A single phenylalanine stands out on the surface helix at the centre of this site, because so much of what surrounds it is charged: arginines on either side, with a glutamate and a lysine close by. A binder here has to cover a greasy aromatic ring and satisfy its charged neighbours at the same time. The target is a Gyd domain protein from Halobacteria, possibly one domain of a longer chain. The binder is a minibinder of 65 residues, folded as three helices. Every structure and every binding outcome described here is a computed estimate, and only experiments could confirm it.

Target sequence: MPSYTAFVDVADRDVQNVQELASIWGEIRGEFTEHEAELVDSYAMLGSHDFLVIFEAPDRESAFKSALTLRRHGLEAETMEIIDTDEFAQLVDEV

Starting binder sequence: MDERQKKSIADEAQDFFESYKDDPEKLEEYEEEFERELEAAEAKGDEDMVAIYRQVIKAVREVMS

A model of the two together, with the target as the first chain:
Amino acid sequence: MPSYTAFVDVADRDVQNVQELASIWGEIRGEFTEHEAELVDSYAMLGSHDFLVIFEAPDRESAFKSALTLRRHGLEAETMEIIDTDEFAQLVDEV
Amino acid sequence: MDERQKKSIADEAQDFFESYKDDPEKLEEYEEEFERELEAAEAKGDEDMVAIYRQVIKAVREVMS
Repeated sequence: MPSYTAFVDVADRDVQNVQELASIWGEIRGEFTEHEAELVDSYAMLGSHDFLVIFEAPDRESAFKSALTLRRHGLEAETMEIIDTDEFAQLVDEV
Repeated sequence: MDERQKKSIADEAQDFFESYKDDPEKLEEYEEEFERELEAAEAKGDEDMVAIYRQVIKAVREVMS
């Protein structure tokens, strides 16, 4: 299954309860599976973004639908497909 | 382009559907699919997803027009 990363930000920090943000990831994992996606890892970030998410999904449609569920929890995301560097090296080496 | 740091639901959905602008049949399939999802969310009383799906449907219709 293709892998995706999402750089996640809290949409409105004045509205969001930080303790609730700590506890939502189990729900998000369940919601991702409803769209055929799998939440692999999630991290709180100590920099420019609030969270980093790694997930797998069969196609862009599933990834898009999964990202919509993040917005239900007051999160915004910039999502992009990723490949590991071994796979990238194989693609470049097909000469 | 300093003010483009965050995306609304409408902006994100429009970007997704814009990638299909050369496939109007697929856009129609998405519109119908999200209309069904909206109806299901309404039946469940899931107001958060109702609001989200309404914006998604508006975005696909704008790309189609």

The phenylalanine is the target's F64. Its helix also presents R60, E61, K65, L68, R71 and R72, with A11 and E76 at the edge of the site. In the starting design, the binder's first helix lays A13 and F16 on F64 and pairs E12 with R71. Its second helix brings Y30 to E61 and E33 to K65, although E33 also sits near E61, a like charge. From the third helix, I52 and V56 cover L68, while D46, in the loop before it, forms a salt bridge with R72. Each mutant below is built on the running best and compared with it.

The first mutant carries two substitutions in the third helix, M49L and I52F. Binding of the target by this binder is predicted to deteriorate sharply, and the running best stays as it is. M49 packs on the target's R72, whereas L49 only grazes R71. F52 keeps the contacts of I52 with L68 and R71 but loses R72. Elsewhere, the D46 salt bridge with R72 disappears and V56 leaves F64. The larger phenylalanine may be a poor fit in this space, but the pair does not show which substitution does the harm.

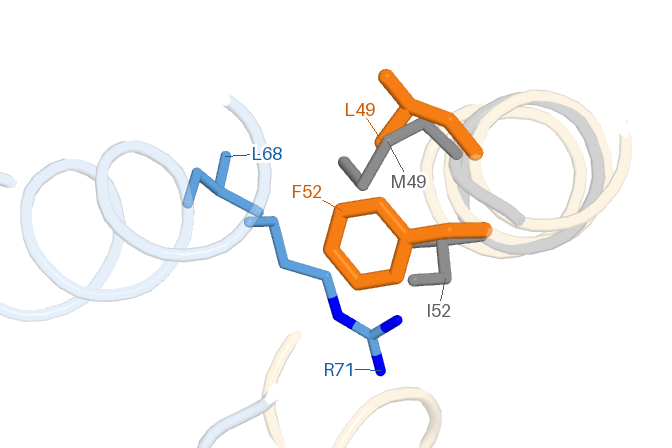
Binder substitutions I52F and M49L near the target's L68 and R71, with the old side chains gray, the new ones orange and the target's residues blue; the old binder is laid onto the new pose. Only one of the repeated predictions is pictured each time, with dashes for its possible hydrogen bonds; the text counts only contacts that most of the models share.

The next mutant combines F17W in the first helix with Y30L in the second. It is predicted to bind about as strongly as the running best, which is kept. F17 has only marginal contact with the target's F64, and W17 has none that lasts. Y30 both packs on E61 and hydrogen-bonds to it; L30, which has no polar group, keeps only the packing. The binder's Y20 and K26 now reach E61, which may offset the lost hydrogen bond.

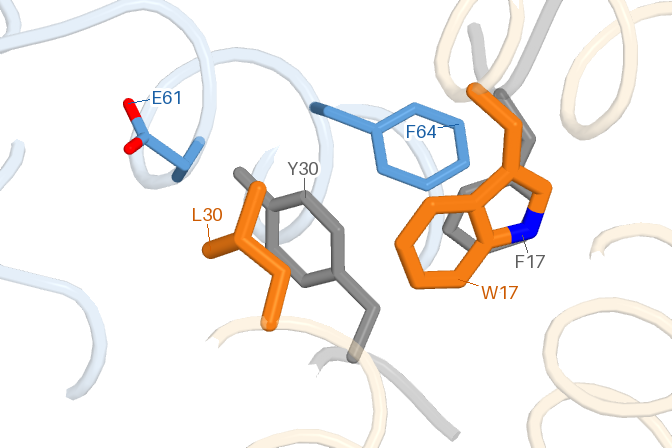
Binder substitutions Y30L and F17W near the target's E61 and F64.

E33Q and M49I come next. With them, the overall complex is predicted to be more loosely bound, so the running best is unchanged. E33 forms a salt bridge with the target's K65. Q33 is neutral and cannot, and it ends up only lightly touching R71 and E76. I49 packs on R60 instead of R72. The whole binder shifts, and the D46 salt bridge and the contacts of I52 and V56 with L68 are lost. The missing charge at position 33 is a likely contributor, though M49I may share the blame.

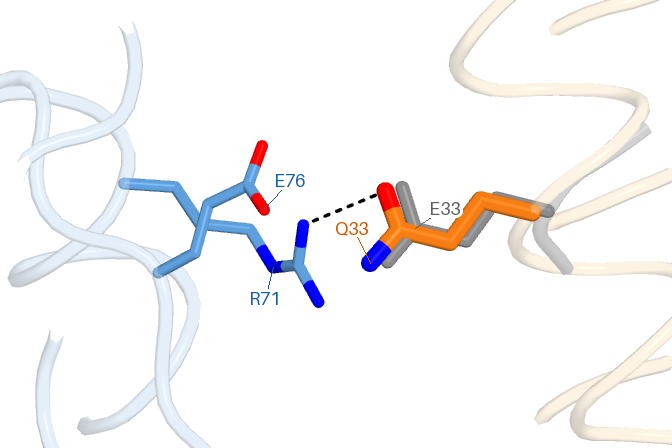
Binder substitution E33Q near the target's R71 and E76, with the old binder laid onto the new pose.

The following mutant carries I9T in the first helix and D48R in the third. On these predictions the pair is a gain for binding, and both substitutions are carried forward. I9 packs on the target's R71; T9 does the same and adds a hydrogen bond to it. D48 packs on R72, and so does R48, despite the like charge. The contacts alone do not explain the gain, and the pair does not show how it is shared.

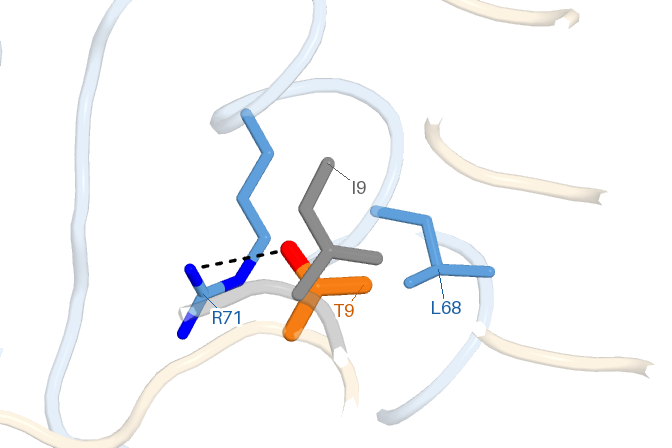
Binder substitution I9T near the target's L68 and R71.

S19I and E33W are tried on this new running best. If they go ahead, the running best is expected to remain the better binder of the target, so neither is kept. S19 hydrogen-bonds to the target's R60, while I19 can only pack on it. W33 lies against K65 but has no charge with which to replace the salt bridge made by E33. Its loss again offers a plausible reason, with S19I as a possible partner in it.

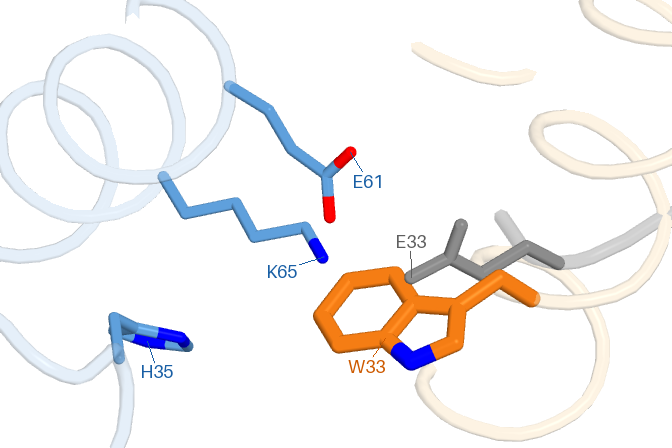
Binder substitution E33W near the target's H35, E61 and K65.

S8L and F16Y both fall in the first helix. What they do to predicted binding is leave it much as it is, and the running best stands. L8, like S8, has only slight contact with the target. Y16 packs on R60, E61 and F64 just as F16 does, probably because it keeps the aromatic ring. Around them, the binder's R4 gains a salt bridge with E76, while the K7 backbone loses its hydrogen bond to R71.

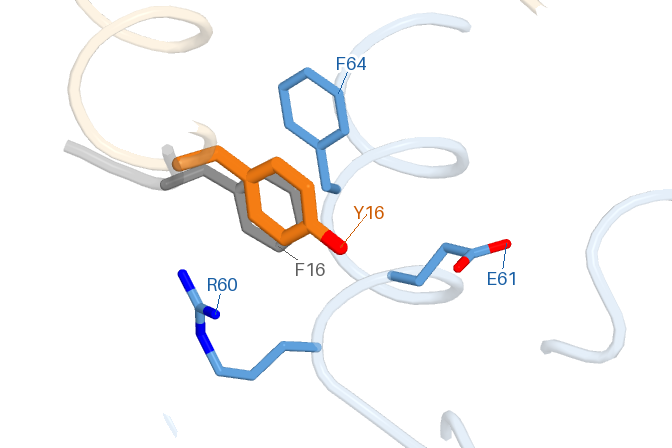
Binder substitution F16Y near the target's R60, E61 and F64.

R48Y and I52V change the third helix. Binding is predicted to deteriorate severely, and the running best is retained. Y48 exchanges the packing of R48 on the target's R72 for packing on A11 and R71 and a hydrogen bond to E76. V52 touches only R71, where I52 also covers L68 and R72. Valine is smaller, which may leave the site less well filled. The hydrogen bond from S19 to R60 is lost as well, and the two substitutions cannot be separated.

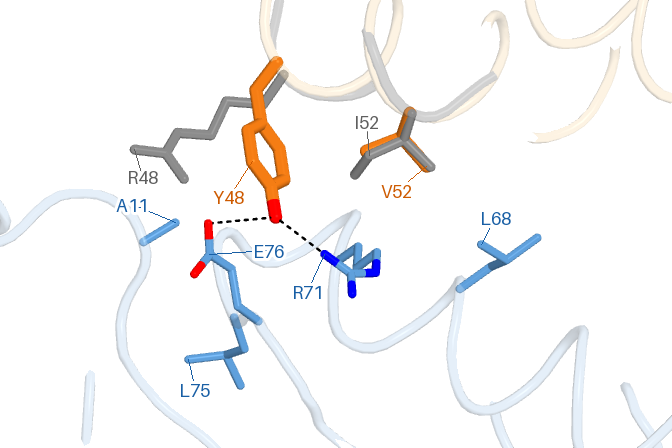
Binder substitutions R48Y and I52V near the target's A11, L68, R71, L75 and E76, with the old binder laid onto the new pose.

In the next mutant, E12K changes the first helix and Y30F the second. It is predicted to bind less strongly than the running best, which is kept. E12 packs on the target's F64 and forms a salt bridge with R71. K12 does neither, and its side chain instead hydrogen-bonds to the backbone of A77. F30 still packs on E61 but loses the hydrogen bond of Y30. Putting a positive charge where an acid faced an arginine is the likeliest cause, though Y30F could add to it.

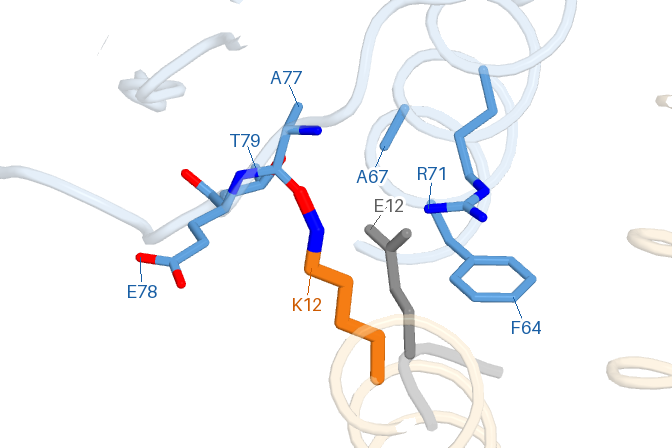
Binder substitution E12K near the target's F64, A67, R71, A77, E78 and T79.

K7F is then paired with a second test of R48Y. With both in place, the overall complex is predicted to be far more loosely bound, and neither is kept. The K7 backbone hydrogen-bonds to the target's R71; F7 has no lasting contact. Y48 packs on A11 and R71 and hydrogen-bonds to R71, yet these contacts do not rescue the design. As in the earlier R48Y mutant, S19 loses R60, and here D46 also loses R72. The contacts do not show why tyrosine should cost so much.

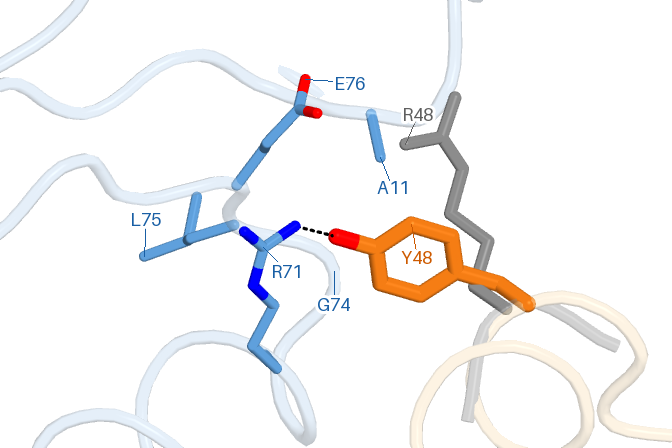
Binder substitution R48Y near the target's A11, R71, G74, L75 and E76, with the old binder laid onto the new pose.

The next pair is E12Y and D46E. On these predictions it is a loss for binding, and the running best remains. Y12 keeps the packing on the target's F64 but not the salt bridge with R71. E46 preserves the salt bridge that D46 makes with R72, as expected of another acid. The loss of charge at position 12 therefore looks the more likely cause, although the pair does not prove it.

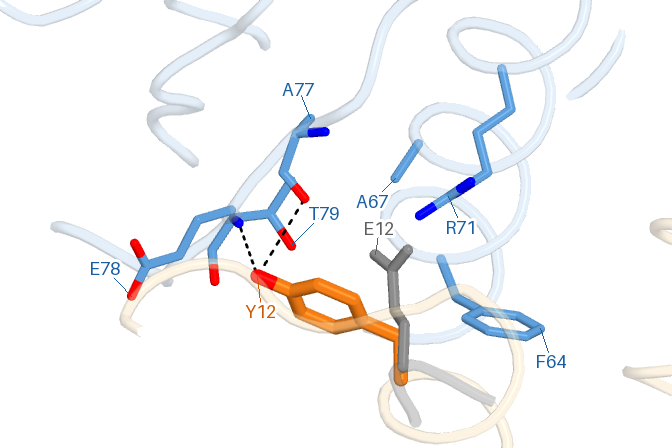
Binder substitution E12Y near the target's F64, A67, R71, A77, E78 and T79.

S8Y is now combined with V56K. If they go ahead, the running best is expected to be by far the better binder of the target, so it is kept. The prediction settles on no reliable placement for this mutant, and its new contacts cannot be read. What is known is the old role of V56, which packs on F64 and L68. A charged lysine is poorly suited to such greasy company, a plausible reason for the failure.

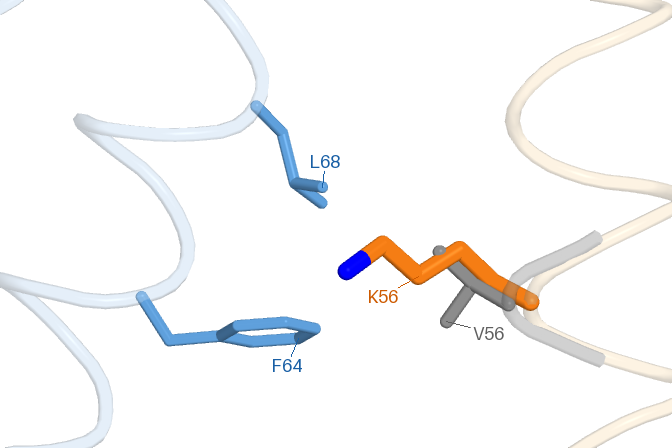
Binder substitution V56K near the target's F64 and L68, with the variant laid onto the earlier design's pose.

A13M and E33I follow. What they do to predicted binding is weaken it, and the running best is unchanged. M13 packs on the target's F64, as A13 does, and also reaches R71. I33 scarcely meets K65 and cannot form a salt bridge with it. As with glutamine and tryptophan at this position, the lost charge is a reasonable explanation, but the larger side chain at position 13 may also contribute.

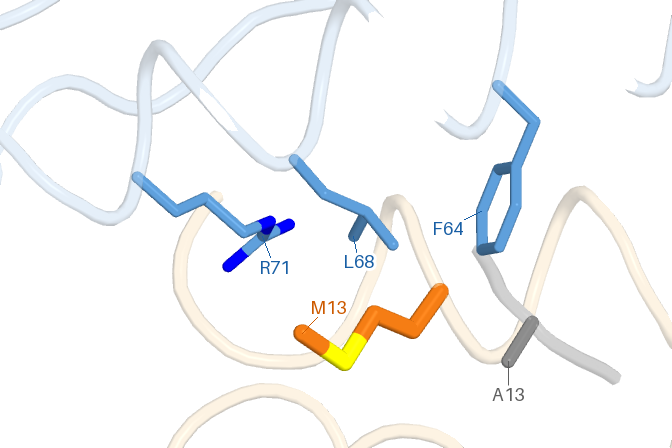
Binder substitution A13M near the target's F64, L68 and R71.

F34M in the second helix is joined by V56Y in the third. Binding is predicted to deteriorate, and the running best stays. F34 packs on the target's F64 and K65, but M34 has no lasting contact. Y56 stays on F64 and gains a hydrogen bond to R71, but leaves L68. The binder shifts, R48 finds new contacts around A11 and G74, and A13 comes away from F64. The loss of an aromatic side chain beside F64 may matter, but V56Y could be equally responsible.

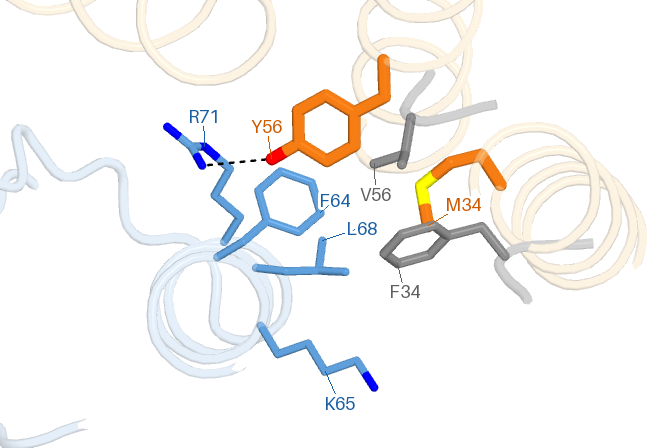
Binder substitutions V56Y and F34M near the target's F64, K65, L68 and R71.

S8Y returns, this time with T9V. The mutant is predicted to bind about as strongly as the running best, which is retained. Y8 packs on the target's E76. V9, lacking a hydroxyl, gives up the hydrogen bond to R71 and only skims L68 and R71. New contacts from R4 to E76 and from Q5 to A11 may compensate. Since S8Y is tolerated here, suspicion for its earlier failure falls more heavily on V56K.

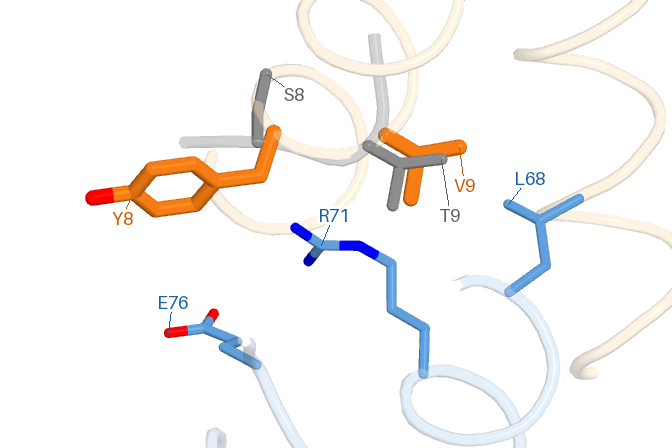
Binder substitutions T9V and S8Y near the target's L68, R71 and E76.

E12W and F16P are both in the first helix. With them, the overall complex is predicted to be much more loosely bound, and the running best is kept. No trustworthy placement emerges, so only the old contacts can be discussed: E12 with the target's F64 and R71, and F16 with R60, E61 and F64. Proline tends to break helices, which is a likely reason, while E12W also removes an acid that faces R71.

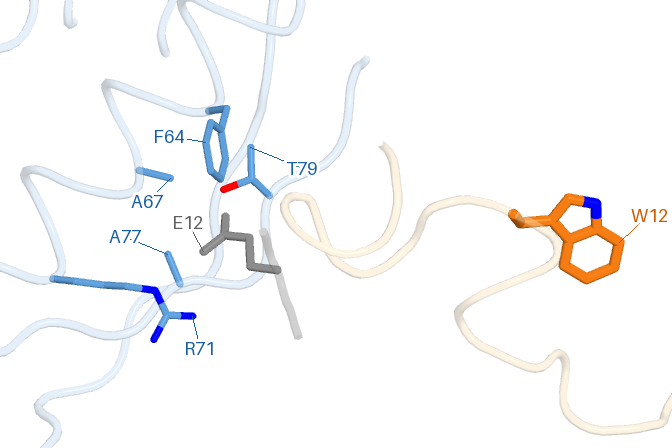
Binder substitution E12W near the target's F64, A67, R71, A77 and T79, with the variant laid onto the earlier design's pose.

D11A and D15N remove two acids from the first helix. On these predictions they are a gain for binding, and both join the running best. Neither D11 nor D15 has a lasting contact with the target; A11 in the binder has none either, and N15 only brushes R60. The changes appear nearby: the side chain of R4 hydrogen-bonds to the backbone of the target's A11 and forms a salt bridge with E76, and Q5 packs on that same A11. The K7 backbone lets go of R71. Any benefit is thus indirect, and the contacts do not fully explain it.

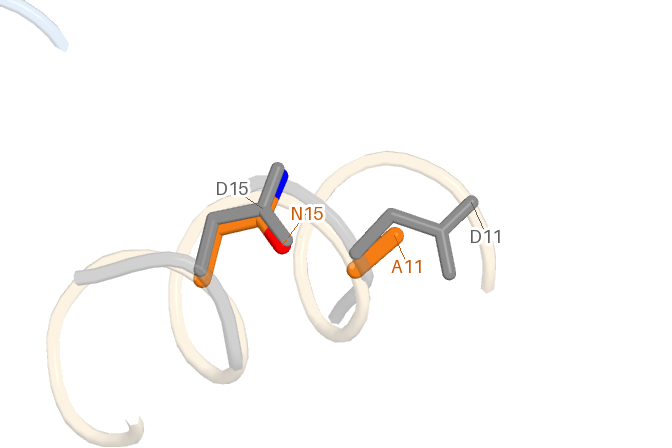
Binder substitutions D15N and D11A, with no target residue close enough to be drawn.

Q5N and F16E are tested next. If they go ahead, the running best is expected to be much the better binder of the target, so it stands. N5 loses the packing of Q5 on the target's A11. E16 gains a salt bridge with R60 and still packs on R60 and F64, but no longer on E61. R4 also loses its contacts with A11 and E76. The new salt bridge evidently does not compensate, perhaps because the aromatic ring is gone, though Q5N may contribute.

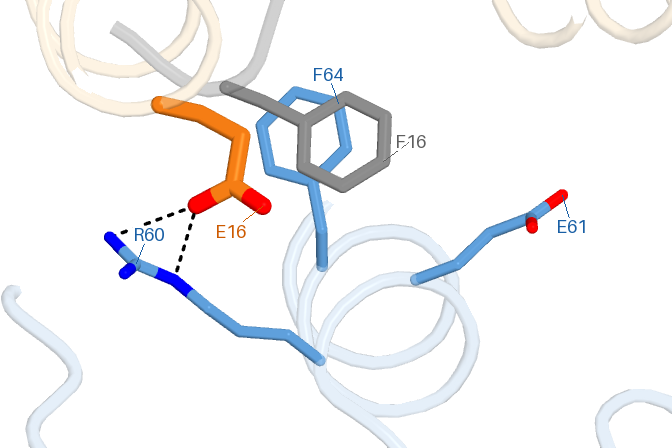
Binder substitution F16E near the target's R60, E61 and F64.

D46E and M49L have each appeared before, with other partners. What they do together to predicted binding is leave it about as it is, and the running best is kept. E46 holds the salt bridge with the target's R72, and L49 packs on R72 as M49 does. Both substitutions preserve the character of the original side chain, charge in one case and greasiness in the other, which probably explains the tolerance.

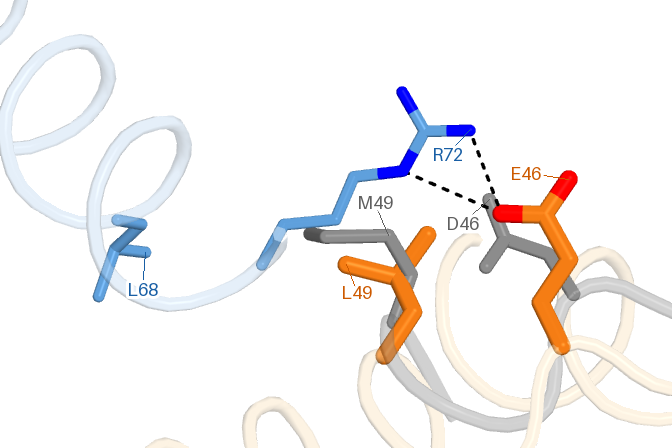
Binder substitutions M49L and D46E near the target's L68 and R72.

K7A and S19H alter the first helix. Binding of the target by this binder is predicted to improve, and both substitutions are carried forward. In the running best, K7 has no lasting contact with the target, and neither does A7. H19 packs on R60 in place of the hydrogen bond from S19. Nearby, Y20 now hydrogen-bonds to R60, and the R48 side chain bonds to the backbone of R71. The aromatic ring of histidine may suit the arginine, but K7A cannot be ruled out as a contributor.

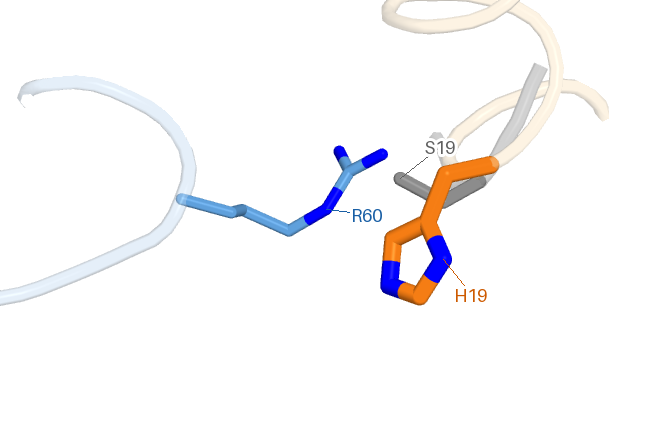
Binder substitution S19H near the target's R60.

This last mutant is the overall best, and it is predicted to bind far better than the starting design. It differs from the start by K7A, I9T, D11A, D15N, S19H and D48R.

Final binder sequence: MDERQKASTAAEAQNFFEHYKDDPEKLEEYEEEFERELEAAEAKGDERMVAIYRQVIKAVREVMS

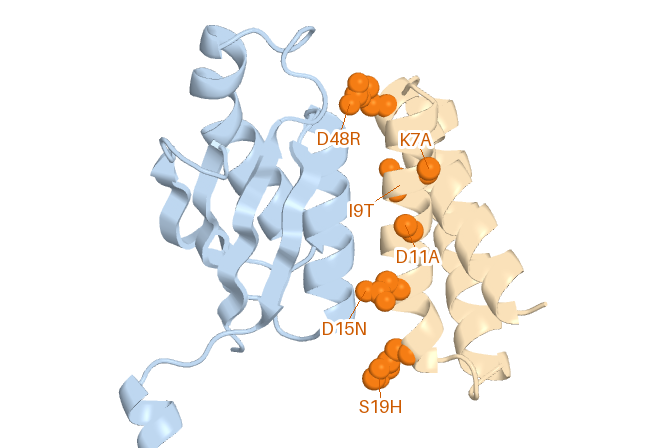
The whole final complex, with the target pale blue, the binder pale orange and the side chains that differ from the start shown as orange spheres.

For this target, the predictions favor a binder that covers F64 with greasy and aromatic side chains and meets the surrounding charges with opposite ones. Position 16 needs an aromatic: phenylalanine and tyrosine serve alike, whereas the mutants with glutamate or proline fare far worse. Position 12 favors an acid facing R71, since lysine, tyrosine and tryptophan all accompany losses. Position 33 favors an acid facing K65, since glutamine, tryptophan and isoleucine do too. Position 46 also suits an acid, and either aspartate or glutamate keeps the salt bridge with R72.

In the third helix, isoleucine at 52 and valine at 56 are best left alone. Every replacement tried there comes with a predicted loss, though always alongside another substitution. Position 49 accepts leucine in one pairing, and position 8 tolerates leucine or tyrosine. Arginine at 48 and histidine at 19 belong to improved pairs, so their individual worth is unproven, but tyrosine at 48 is worth avoiding after two large predicted losses. Above all, a new hydrogen bond or salt bridge is no guarantee of a gain here if it costs the cover over F64 and L68 or the charge pairing around them.